# Designing a minibinder against TsaE

The target was the tRNA threonylcarbamoyladenosine biosynthesis protein TsaE from Alphaproteobacteria.

Target sequence: MFKHIFDINEESKTKYIAEEVSKTCQKGDILALSGRMGSGKTTFIRYFIRNITDIKKVTSPSYNLMLPYTSNKLIIYHMDVWRIKNSEEVLPLGIVEMFESSIFLIEWAEKILDILPSNLLKVSIDIKNDIRVLKLEGNNTWKNKLKKLIDNEKV

Starting binder sequence: EPKPIPPVLEVDPNGDFAFDASRVPRGEDTTREELLRQVRAQLARGGLDDREVEKAARFIVRMLLALR

A model of the two together, with the target as the first chain:
């Protein structure tokens, strides 16, 4: 298991990380985003989706649970599970069967971790002492996929 | 004949799409069939084969109808 932490005091750093991560993603990948409201989860996802799809209007699906985006042979599902109680509310809808054929970006994913595969990338964004910190956690596959991003981190 | 529903899909000029489930009427079978038609059409533009289009469309429509 790998863990890497970025200081993201500027939105341009969030943009850079989101874009670099998006370049490594393929169907079957799941990003589990966590962090307090206003921490930058949606901002990260917005940059991710814009880089892979060229869609400019990316909204939070807070009331809708999910917004799908499609780009040349790929479907990306942006989910926000803030308003659901637990995985029992989404399992009957067949979400698990869709994991291998798409990319999922899930805000507040801790509420449904019990149904997510263990090979997800965890993206945690937190504010500590007015410093915004982004943490990436994943398995060795993710460590290898993100090696260029991690090795280029200087500051 | 199915009644038209309000546009719930946002399509950018490149054929990518996103939609807002809060705009989906709470109609029964007529709403489901129109949503399936809209979603299938957009997914087909995305380069997915027919089997993947049908699988994704049914999932997307289930999500839209269940969570509005």
């Amino acid at each position: 298991m790998f863990k890497h932490i970025f200081d993201i005091n500027e939105e341009s750093k969030t943009k850079y990380i989101a874009e670099e991560v998006s370049k490594t993603c393929q169907k079957g990948d799941i990003l589990a985003l966590s962090g307090r409201m206003g921490s930058g989860k949606t901002t990260f996802i917005r940059y991710f989706i814009r880089n892979i799809t060229d869609i400019k209007k990316v909204t939070s699906p807070s009331y809708n649970l999910m917004l799908p985006y499609t780009s040349n042979k790929l479907i990306i599902y942006h989910m926000d599970v803030w308003r659901i109680k637990n995985s029992e509310e989404v399992l009957p809808l067949g979400i698990v069967e869709m994991f291998e054929s798409s990319i999922f970006l899930i805000e507040w994913a801790e509420k449904i971790l019990d149904i997510l595969p263990s090979n997800l990338l965890k993206v945690s964004i937190d504010i500590k002492n007015d410093i915004r910190v982004l943490k990436l956690e994943g398995n060795n596959t993710w460590k290898n996929k993100l090696k260029k991003l991690i090795d280029n981190e200087k500051v | 004949e199915p009644k038209p529903i309000p546009p719930v899909l946002e399509v950018d000029p490149n054929g990518d799409f996103a939609f807002d489930a809060s705009r989906v009427p709470r109609g029964e079978d007529t709403t489901r069939e129109e949503l399936l038609r809209q979603v299938r059409a957009q997914l087909a533009r995305g380069g997915l084969d027919d089997r993947e289009v049908e699988k994704a469309a049914r999932f997307i429509v289930r999500m839209l109808l269940a969570l509005r």

Every structure and effect described here comes from computer prediction, and none was measured.

## The helices and the second strand

The first variant was G46S/E52H/K55V. In the starting binder, Gly46 of the first helix shared a backbone hydrogen bond with target Lys73. On the second helix, Glu52 had no regular partner and Lys55 lay against target Met98. The variant was a poorer predicted binder than the start. His52 reached target Ile75, Tyr77, Met98 and Ser101, and Val55 kept the Met98 contact, but Ser46 lost the backbone bond. The binder shifted and its Phe59 left target Tyr77 and Gly94, which may have outweighed the gains.

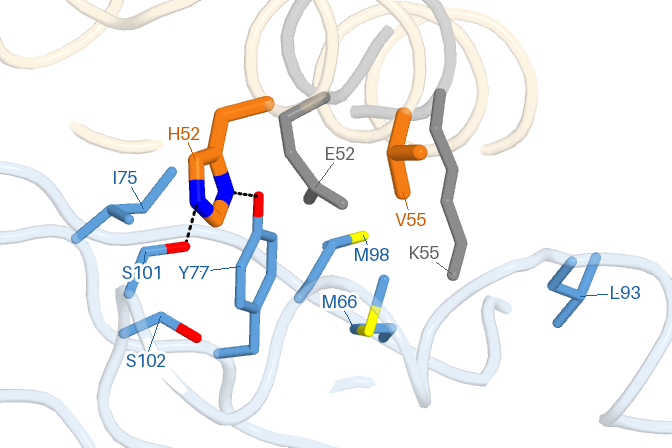
E52H and K55V near target Ile75, Tyr77 and Met98, with the old binder laid onto the new pose, old side chains gray, new ones orange and target residues blue. Each close-up shows one of several predicted models, with close polar atoms joined by dashes; the text follows the consensus of the predictions, so the two can differ.

D16S changed a second-strand aspartate that touched target Thr53, Ile55 and Ser71. It was predicted to strengthen binding and became the running best. Ser16 kept only Ile55, but binder Gly15 and Ala21 gained hydrogen bonds to target Thr70 and Asn64, and binder Phe17 met target Pro68. A small, neutral side chain probably let the strand settle more comfortably.

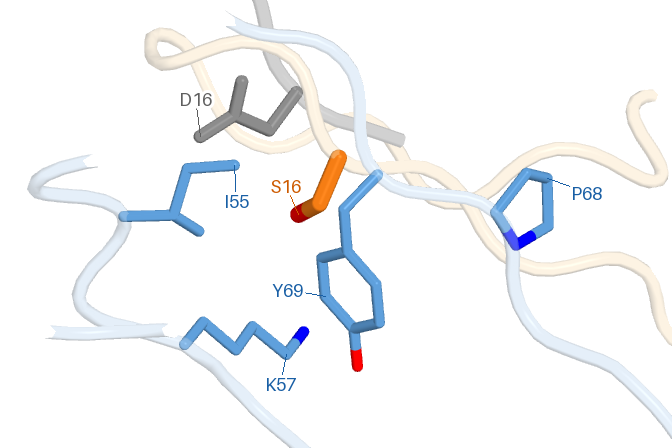
D16S near target Ile55 and Tyr69, with the old binder superimposed on the new pose.

Next door, F17T removed the ring that now rested on target Pro68. This gave a poorer predicted binder and was dropped. Thr17 only grazed target Leu67 and Pro68, and binder Gly15 lost its bond to target Thr70. Apparently nothing in this background made up for the ring.

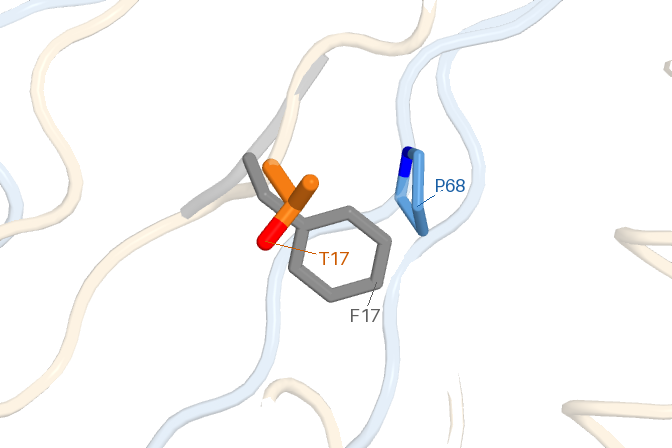
F17T beside target Pro68.

In D12A/F59D/R68Q, the binder's Asp12 had skimmed target Ile55, Lys56 and Lys57 from the first strand, and its terminal Arg68 had no lasting contact. Phe59 had sat among target Met66, Tyr77, Gly94, Ile95, Met98 and Phe104. The combination was predicted to weaken binding. Ala12 met target Asp54 and Gln68 stayed free, while Asp59 retained only Met98. A carboxylate facing that hydrophobic patch was the likeliest cause, though it was not tested alone.

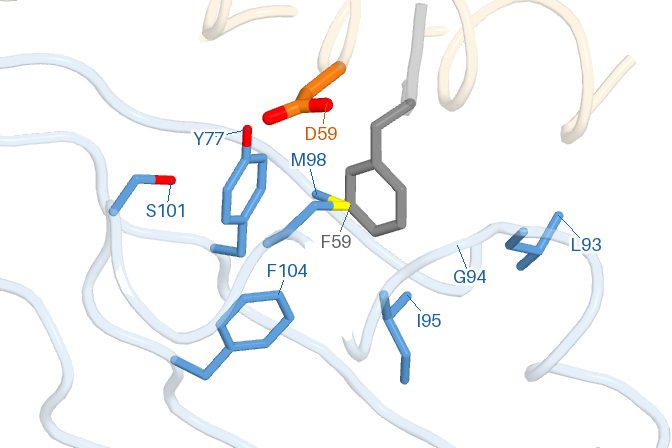
F59D facing target Tyr77, Ile95, Met98 and Phe104.

## Around the target's Pro68 to Ile75 stretch

F17T/Q42F/L48I/L67A again took Phe17 off target Pro68. Binder Gln42, in the first helix, had brushed target Thr70, Leu48 in the following loop had touched target Lys73 and Leu74, and Leu67 in the second helix had touched target Leu65. The variant was a better predicted binder, and all four replacements were carried forward. Phe42 covered target Pro68, Tyr69 and Thr70, Ile48 added target Thr70 and Ile75, and Ala67 met target Asn64 and Leu65. Thr17 made only faint contact. The new ring may have taken over the work of Phe17, which would explain why F17T was now tolerated, but the credit belongs to the set.

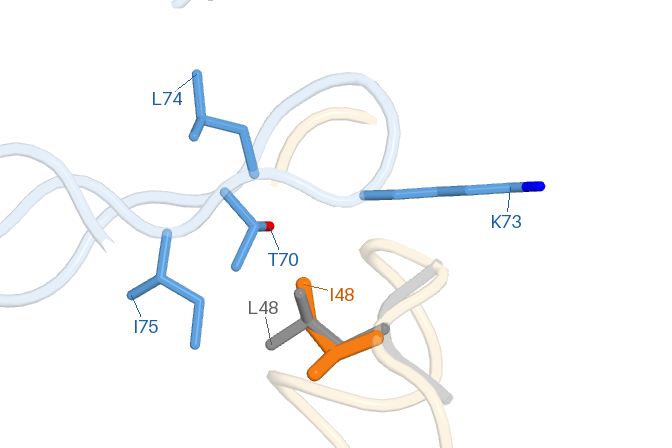
L48I among target Thr70, Lys73, Leu74 and Ile75.

T17Q/G46V/G47Y/K55N followed. Binder Thr17 had lightly touched target Ile55 and Thr70, Gly46 had its backbone bond to target Lys73, Gly47 had grazed that same lysine, and Lys55 had leaned on target Glu97 and Met98. Binding was predicted to weaken. Val46 touched target Thr70 and Lys73 without the old bond, and Tyr47 made a backbone bond to target Asn72. Gln17 and Asn55 hardly engaged, and binder Ile48 lost target Leu74. Bulk in place of the glycines may have disturbed the turn, and the shorter residue at 55 may also have contributed.

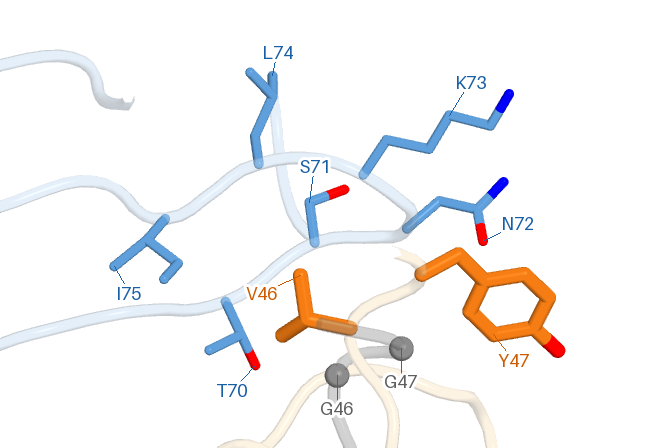
G46V and G47Y beside target Thr70, Asn72 and Lys73.

E10W/F19W/A21V/F42I altered binder Glu10, which formed a salt bridge with target Lys57, along with Phe19 on target Pro68, Ala21 on target Asn64, and Phe42 across target Pro68 to Thr70. The result was a poorer predicted binder. Trp10, Trp19 and Val21 kept the same partners, although the salt bridge was gone, while Ile42 scarcely reached Thr70. A branched side chain probably could not cover this strand as a flat ring did.

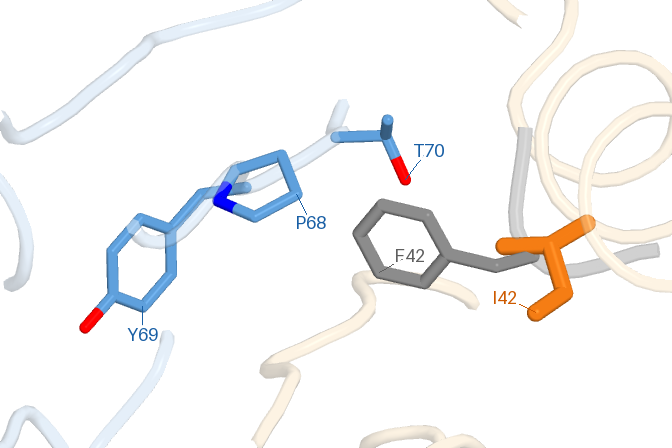
F42I over target Pro68, Tyr69 and Thr70.

## The helical face

In V8S/F59N/M63F, binder Val8 was a loop residue with no stable contact, Phe59 filled the hydrophobic patch, and Met63, one turn along, touched target Leu65, Met66, Met79 and Leu93. Predicted binding was about the same, so the running best stood. Asn59 held only target Met98, but Phe63 kept the methionine's partners and extended to target Ile95 and Met98. The new ring plausibly compensated for the missing one.

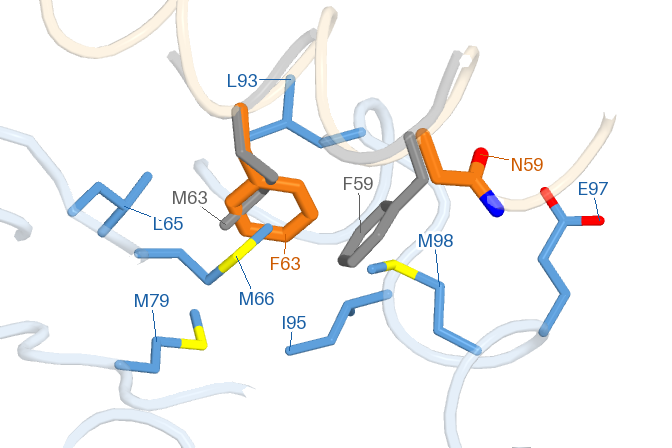
M63F and F59N near target Met66, Leu93, Ile95 and Met98.

A66F enlarged a second-helix alanine that sat against target Leu93. It left predicted binding essentially unchanged and was not kept. Phe66 added target Leu65 and Ile84, so the extra contact brought no evident benefit.

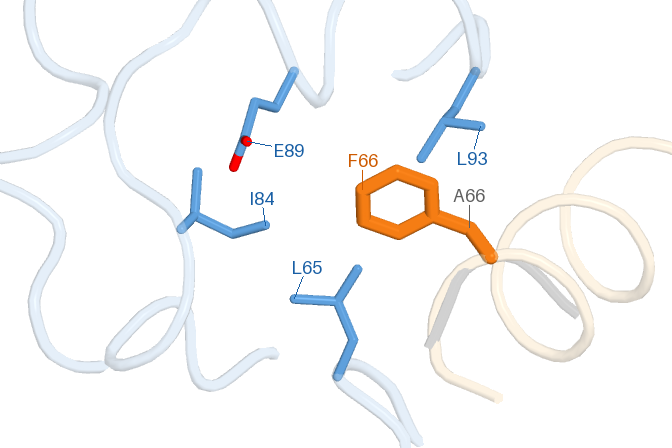
A66F near target Leu65, Ile84 and Leu93.

D12A/R26A/A66F combined that replacement beside target Leu93 with changes to binder Asp12, loosely near target Asp54 to Lys56, and Arg26, then an unengaged loop residue. This too was neither a better nor a poorer predicted binder, and it was set aside. Ala12 met Asp54, Ala26 stayed free, and Phe66 repeated its added contacts, which again seemed to count for little.

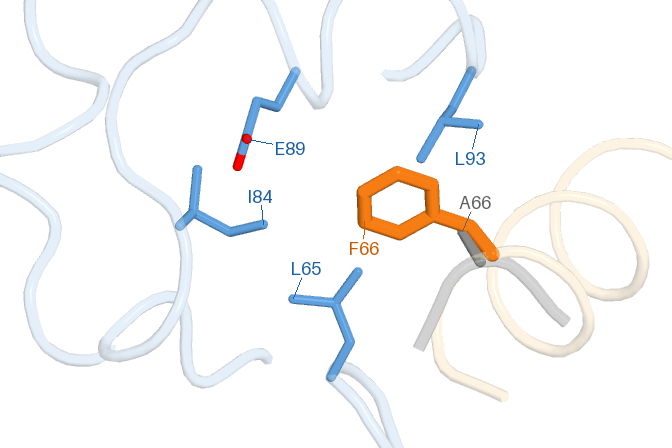
A66F in the combined variant, with target Leu65, Ile84, Glu89 and Leu93.

T17L/L43D/I48A/A56L changed binder Leu43, which touched target Ile75, and Ile48, which lay against target Thr70 and Lys73 to Ile75. Thr17 had been just within reach of target Ile55 and Thr70, and Ala56 of target Ile75, Tyr77 and Met98. The variant was a far poorer predicted binder. It could not be placed reliably on the target, so its contacts were unknown. Adding a charge and removing hydrophobic bulk around target Ile75 may have spoiled both the interface and the packing between the binder's helices.

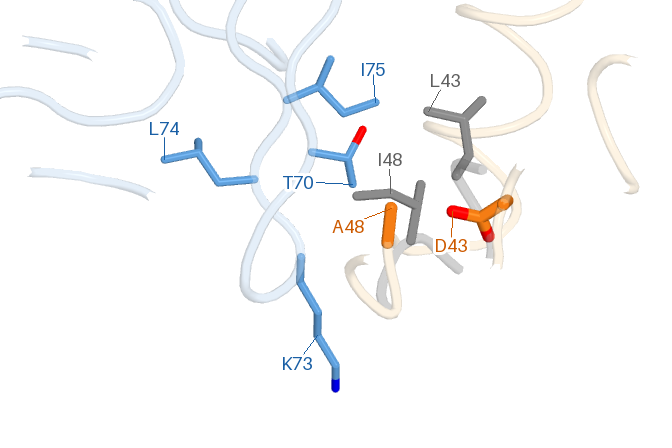
I48A and L43D with target Thr70, Lys73, Leu74 and Ile75.

## The loops and the rim

T30I replaced a binder loop threonine that made no persistent contact with the target. Predicted binding hardly moved, and the running best was retained. Ile30 found no partner either, presumably because it lay too far away.

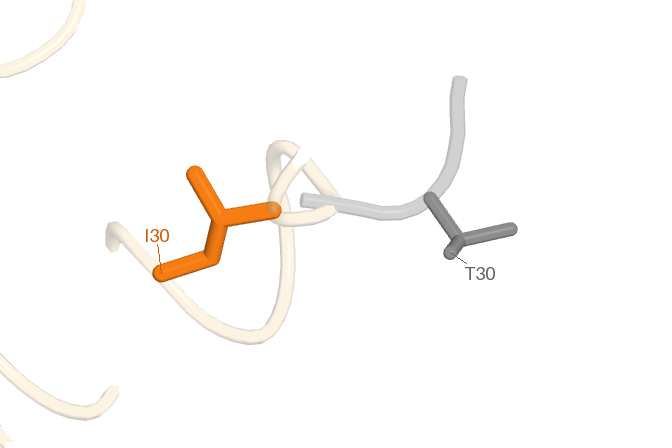
T30I with the old binder laid onto the new pose and no target residue close enough to draw.

R23V changed another loop residue without a regular target partner. The variant was a comparable predicted binder and was not adopted. Val23 also stayed clear, suggesting that the interface depended little on this side chain.

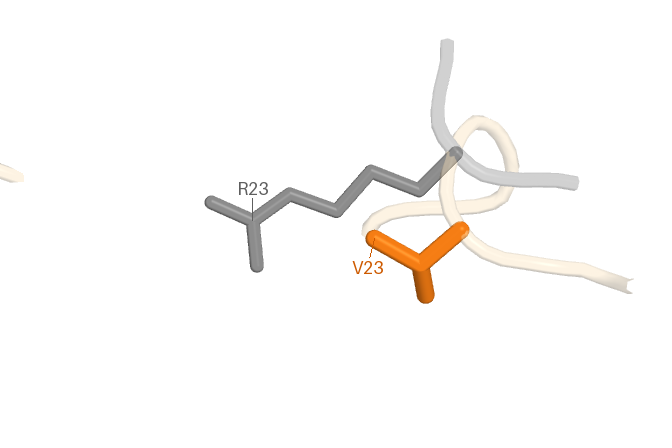
R23V, with no target residue near enough to show.

V8S/D12A/K55R involved the binder's unengaged Val8, its Asp12 at the edge of target Asp54 to Lys56, and its Lys55 on target Glu97 and Met98. Together the replacements were predicted to strengthen binding, and the variant became the running best. Ser8 stayed free, Ala12 settled on target Asp54 and Ile55, and Arg55 hydrogen-bonded to the Glu97 backbone while keeping Met98. Binder Asn14 and Ser16 gained bonds to the backbones of target Thr53 and Thr70, although Gly46 lost its bond to target Lys73. Removing a negative charge near Asp54 may have helped, as may arginine's reach. V8S and D12A had each appeared in variants that brought no gain, which hinted at K55R without isolating it.

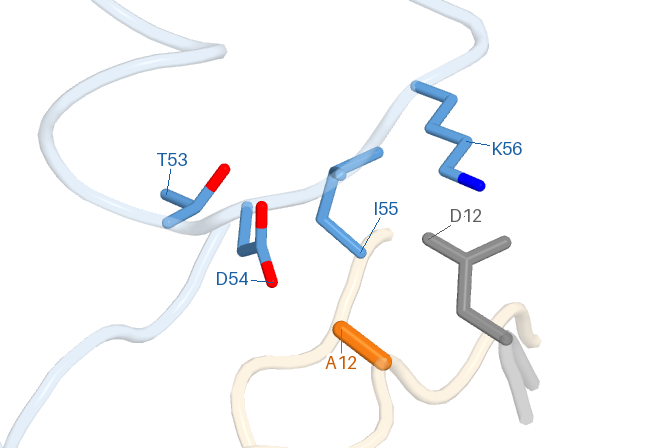
D12A beside target Thr53, Asp54, Ile55 and Lys56.

## The hydrophobic patch and the neighbouring strand

M63F alone replaced the binder methionine that touched target Leu65, Met66, Met79 and Leu93. Predicted binding stayed level, and Met63 remained. Phe63 kept those partners and added target Val90, so the site seemed to accept either large hydrophobic residue.

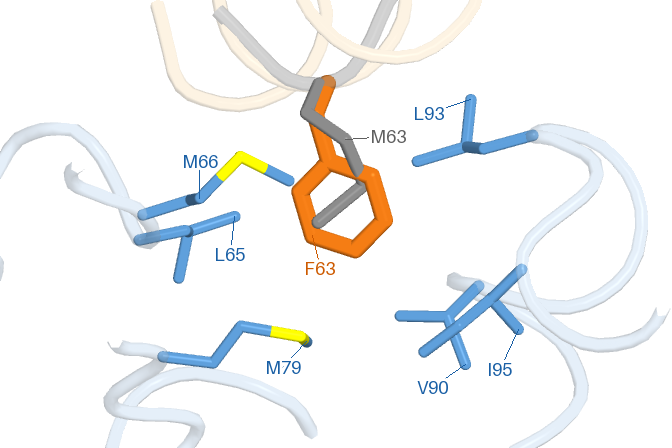
M63F among target Leu65, Met66, Met79, Val90 and Leu93.

In A21Q/A56L/I60L/A67G, binder Ala21 had grazed target Asn64 and Leu67, and Ala56 had grazed target Ile75, Tyr77 and Met98. Ile60 had rested on target Met66, Pro68 and Tyr77, and Ala67 on Asn64. The set was predicted to weaken binding. Gln21 bonded to Asn64, Leu56 met Met98, Leu60 kept the same partners, and Gly67 made only glancing contacts. Binder Leu43 and Ile48 lost target Ile75 and Leu74, respectively, so altered packing along the second helix may have nudged them away.

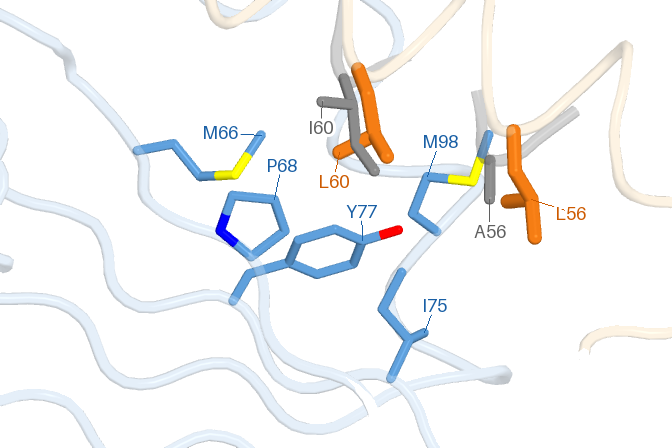
I60L and A56L facing target Met66, Pro68, Tyr77 and Met98.

S22H/F42W/F59D changed binder Ser22, a loop residue just touching target Asn64, together with Phe42 on target Pro68 to Thr70 and Phe59 in the hydrophobic patch. It was a poorer predicted binder. His22 hydrogen-bonded to target Thr59 and Asn64, and Trp42 preserved the ring's contacts, but Asp59 again held only target Met98. The aspartate was once more the most plausible cause.

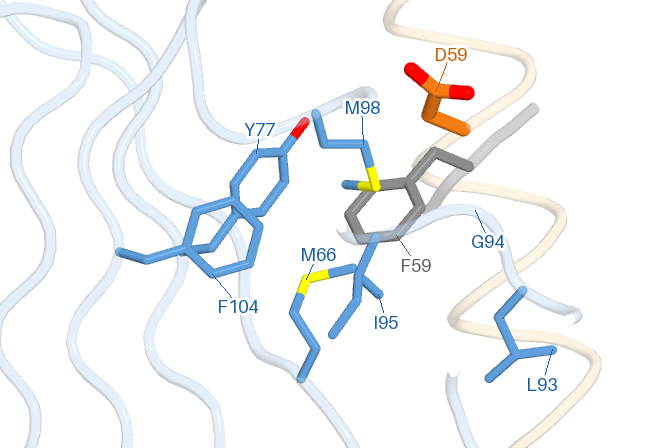
F59D near target Met66, Tyr77, Ile95, Met98 and Phe104.

S16Q/D20L/A21W/G46N replaced binder Ser16, which bonded to the backbones of target Thr53 and Thr70. Asp20 had no stable partner, Ala21 had brushed target Asn64 and Leu67, and Gly46 had brushed target Thr70 and Lys73. These replacements were predicted to weaken binding. Leu20 reached Leu67 and Asn46 bonded to Thr70, while Trp21 made little contact. Gln16 kept the Thr70 bond but lost Thr53, and binder Asn14 and Thr17 lost bonds to the target backbone. The larger side chains probably loosened the pairing between the strands.

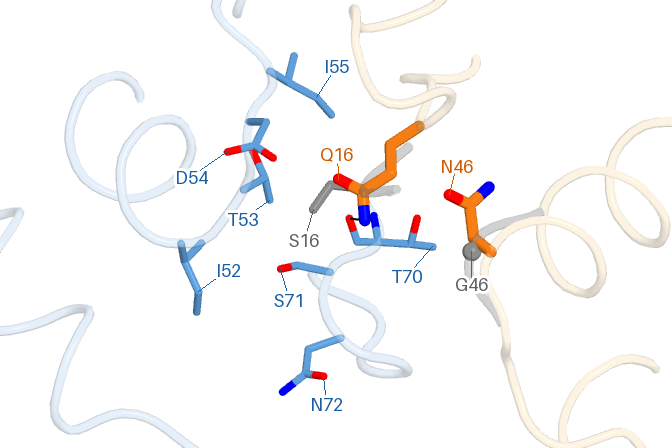
S16Q and G46N near target Thr53, Thr70 and Ser71.

A66F was tried again on this running best, where Ala66 still touched target Leu93. It made no appreciable difference to predicted binding and was not kept. Phe66 again reached target Leu65 and Ile84, and the contacts did not explain why that failed to help.

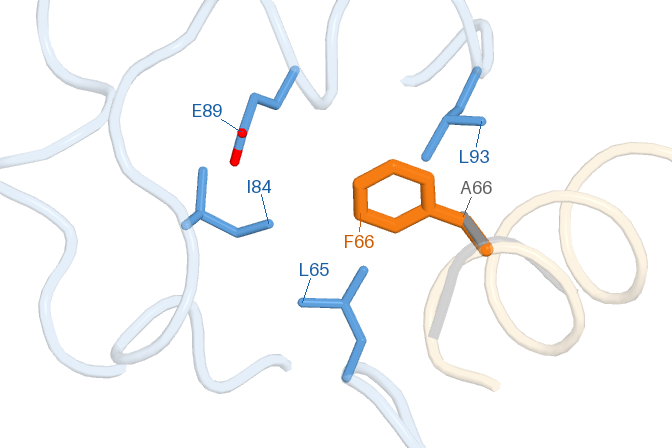
A66F beside target Leu65, Ile84 and Leu93.

## The whole interface

The best design overall carried V8S/D12A/D16S/F17T/Q42F/L48I/K55R/L67A. It was a far better predicted binder than the start, and its interface was modelled with confidence.

Final binder sequence: EPKPIPPSLEVAPNGSTAFDASRVPRGEDTTREELLRQVRAFLARGGIDDREVERAARFIVRMLLAAR

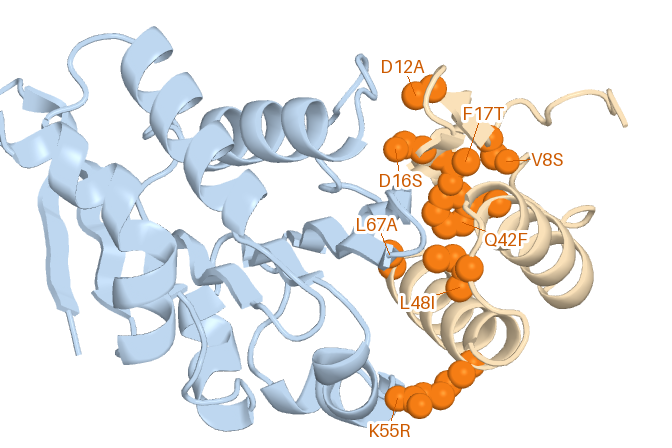
The final complex, with the target pale blue, the binder pale orange and the side chains that differ from the start as orange spheres.

The predictions favored large hydrophobic side chains on the binder's second helix, with Phe59, Ile60 and Met63 covering the target surface around Met66, Tyr77, Leu93 and Met98. Position 63 accepted methionine or phenylalanine, and loss of the ring at 59 was tolerated only in the variant pairing Asn59 with Phe63. Arg55 bordered this patch with a bond to the target's Glu97 backbone. Nearby, the favored designs had an aromatic ring at binder position 42 over target Pro68 to Thr70, and hydrophobic Leu43 and Ile48 against target Ile75.

Along the binder's strands, the predictions favored small, neutral residues: serine at 16, the only replacement that helped in isolation, and, less certainly, alanine at 12. Binder Thr17 and Phe19 paired backbone to backbone with target Thr70 and Pro68, though threonine at 17 was accepted only as part of the set that introduced Phe42.

The changes to avoid, mostly inferred from combined replacements, were aspartate at binder positions 43 or 59, loss of bulk at 42 or 48, and larger residues at 16, 46 or 56. Enlarging position 66 or making loop positions 23 and 30 hydrophobic brought no predicted gain. Overall, the predictions favored keeping the hydrophobic patch covered and the strands closely paired over adding contacts at the rim.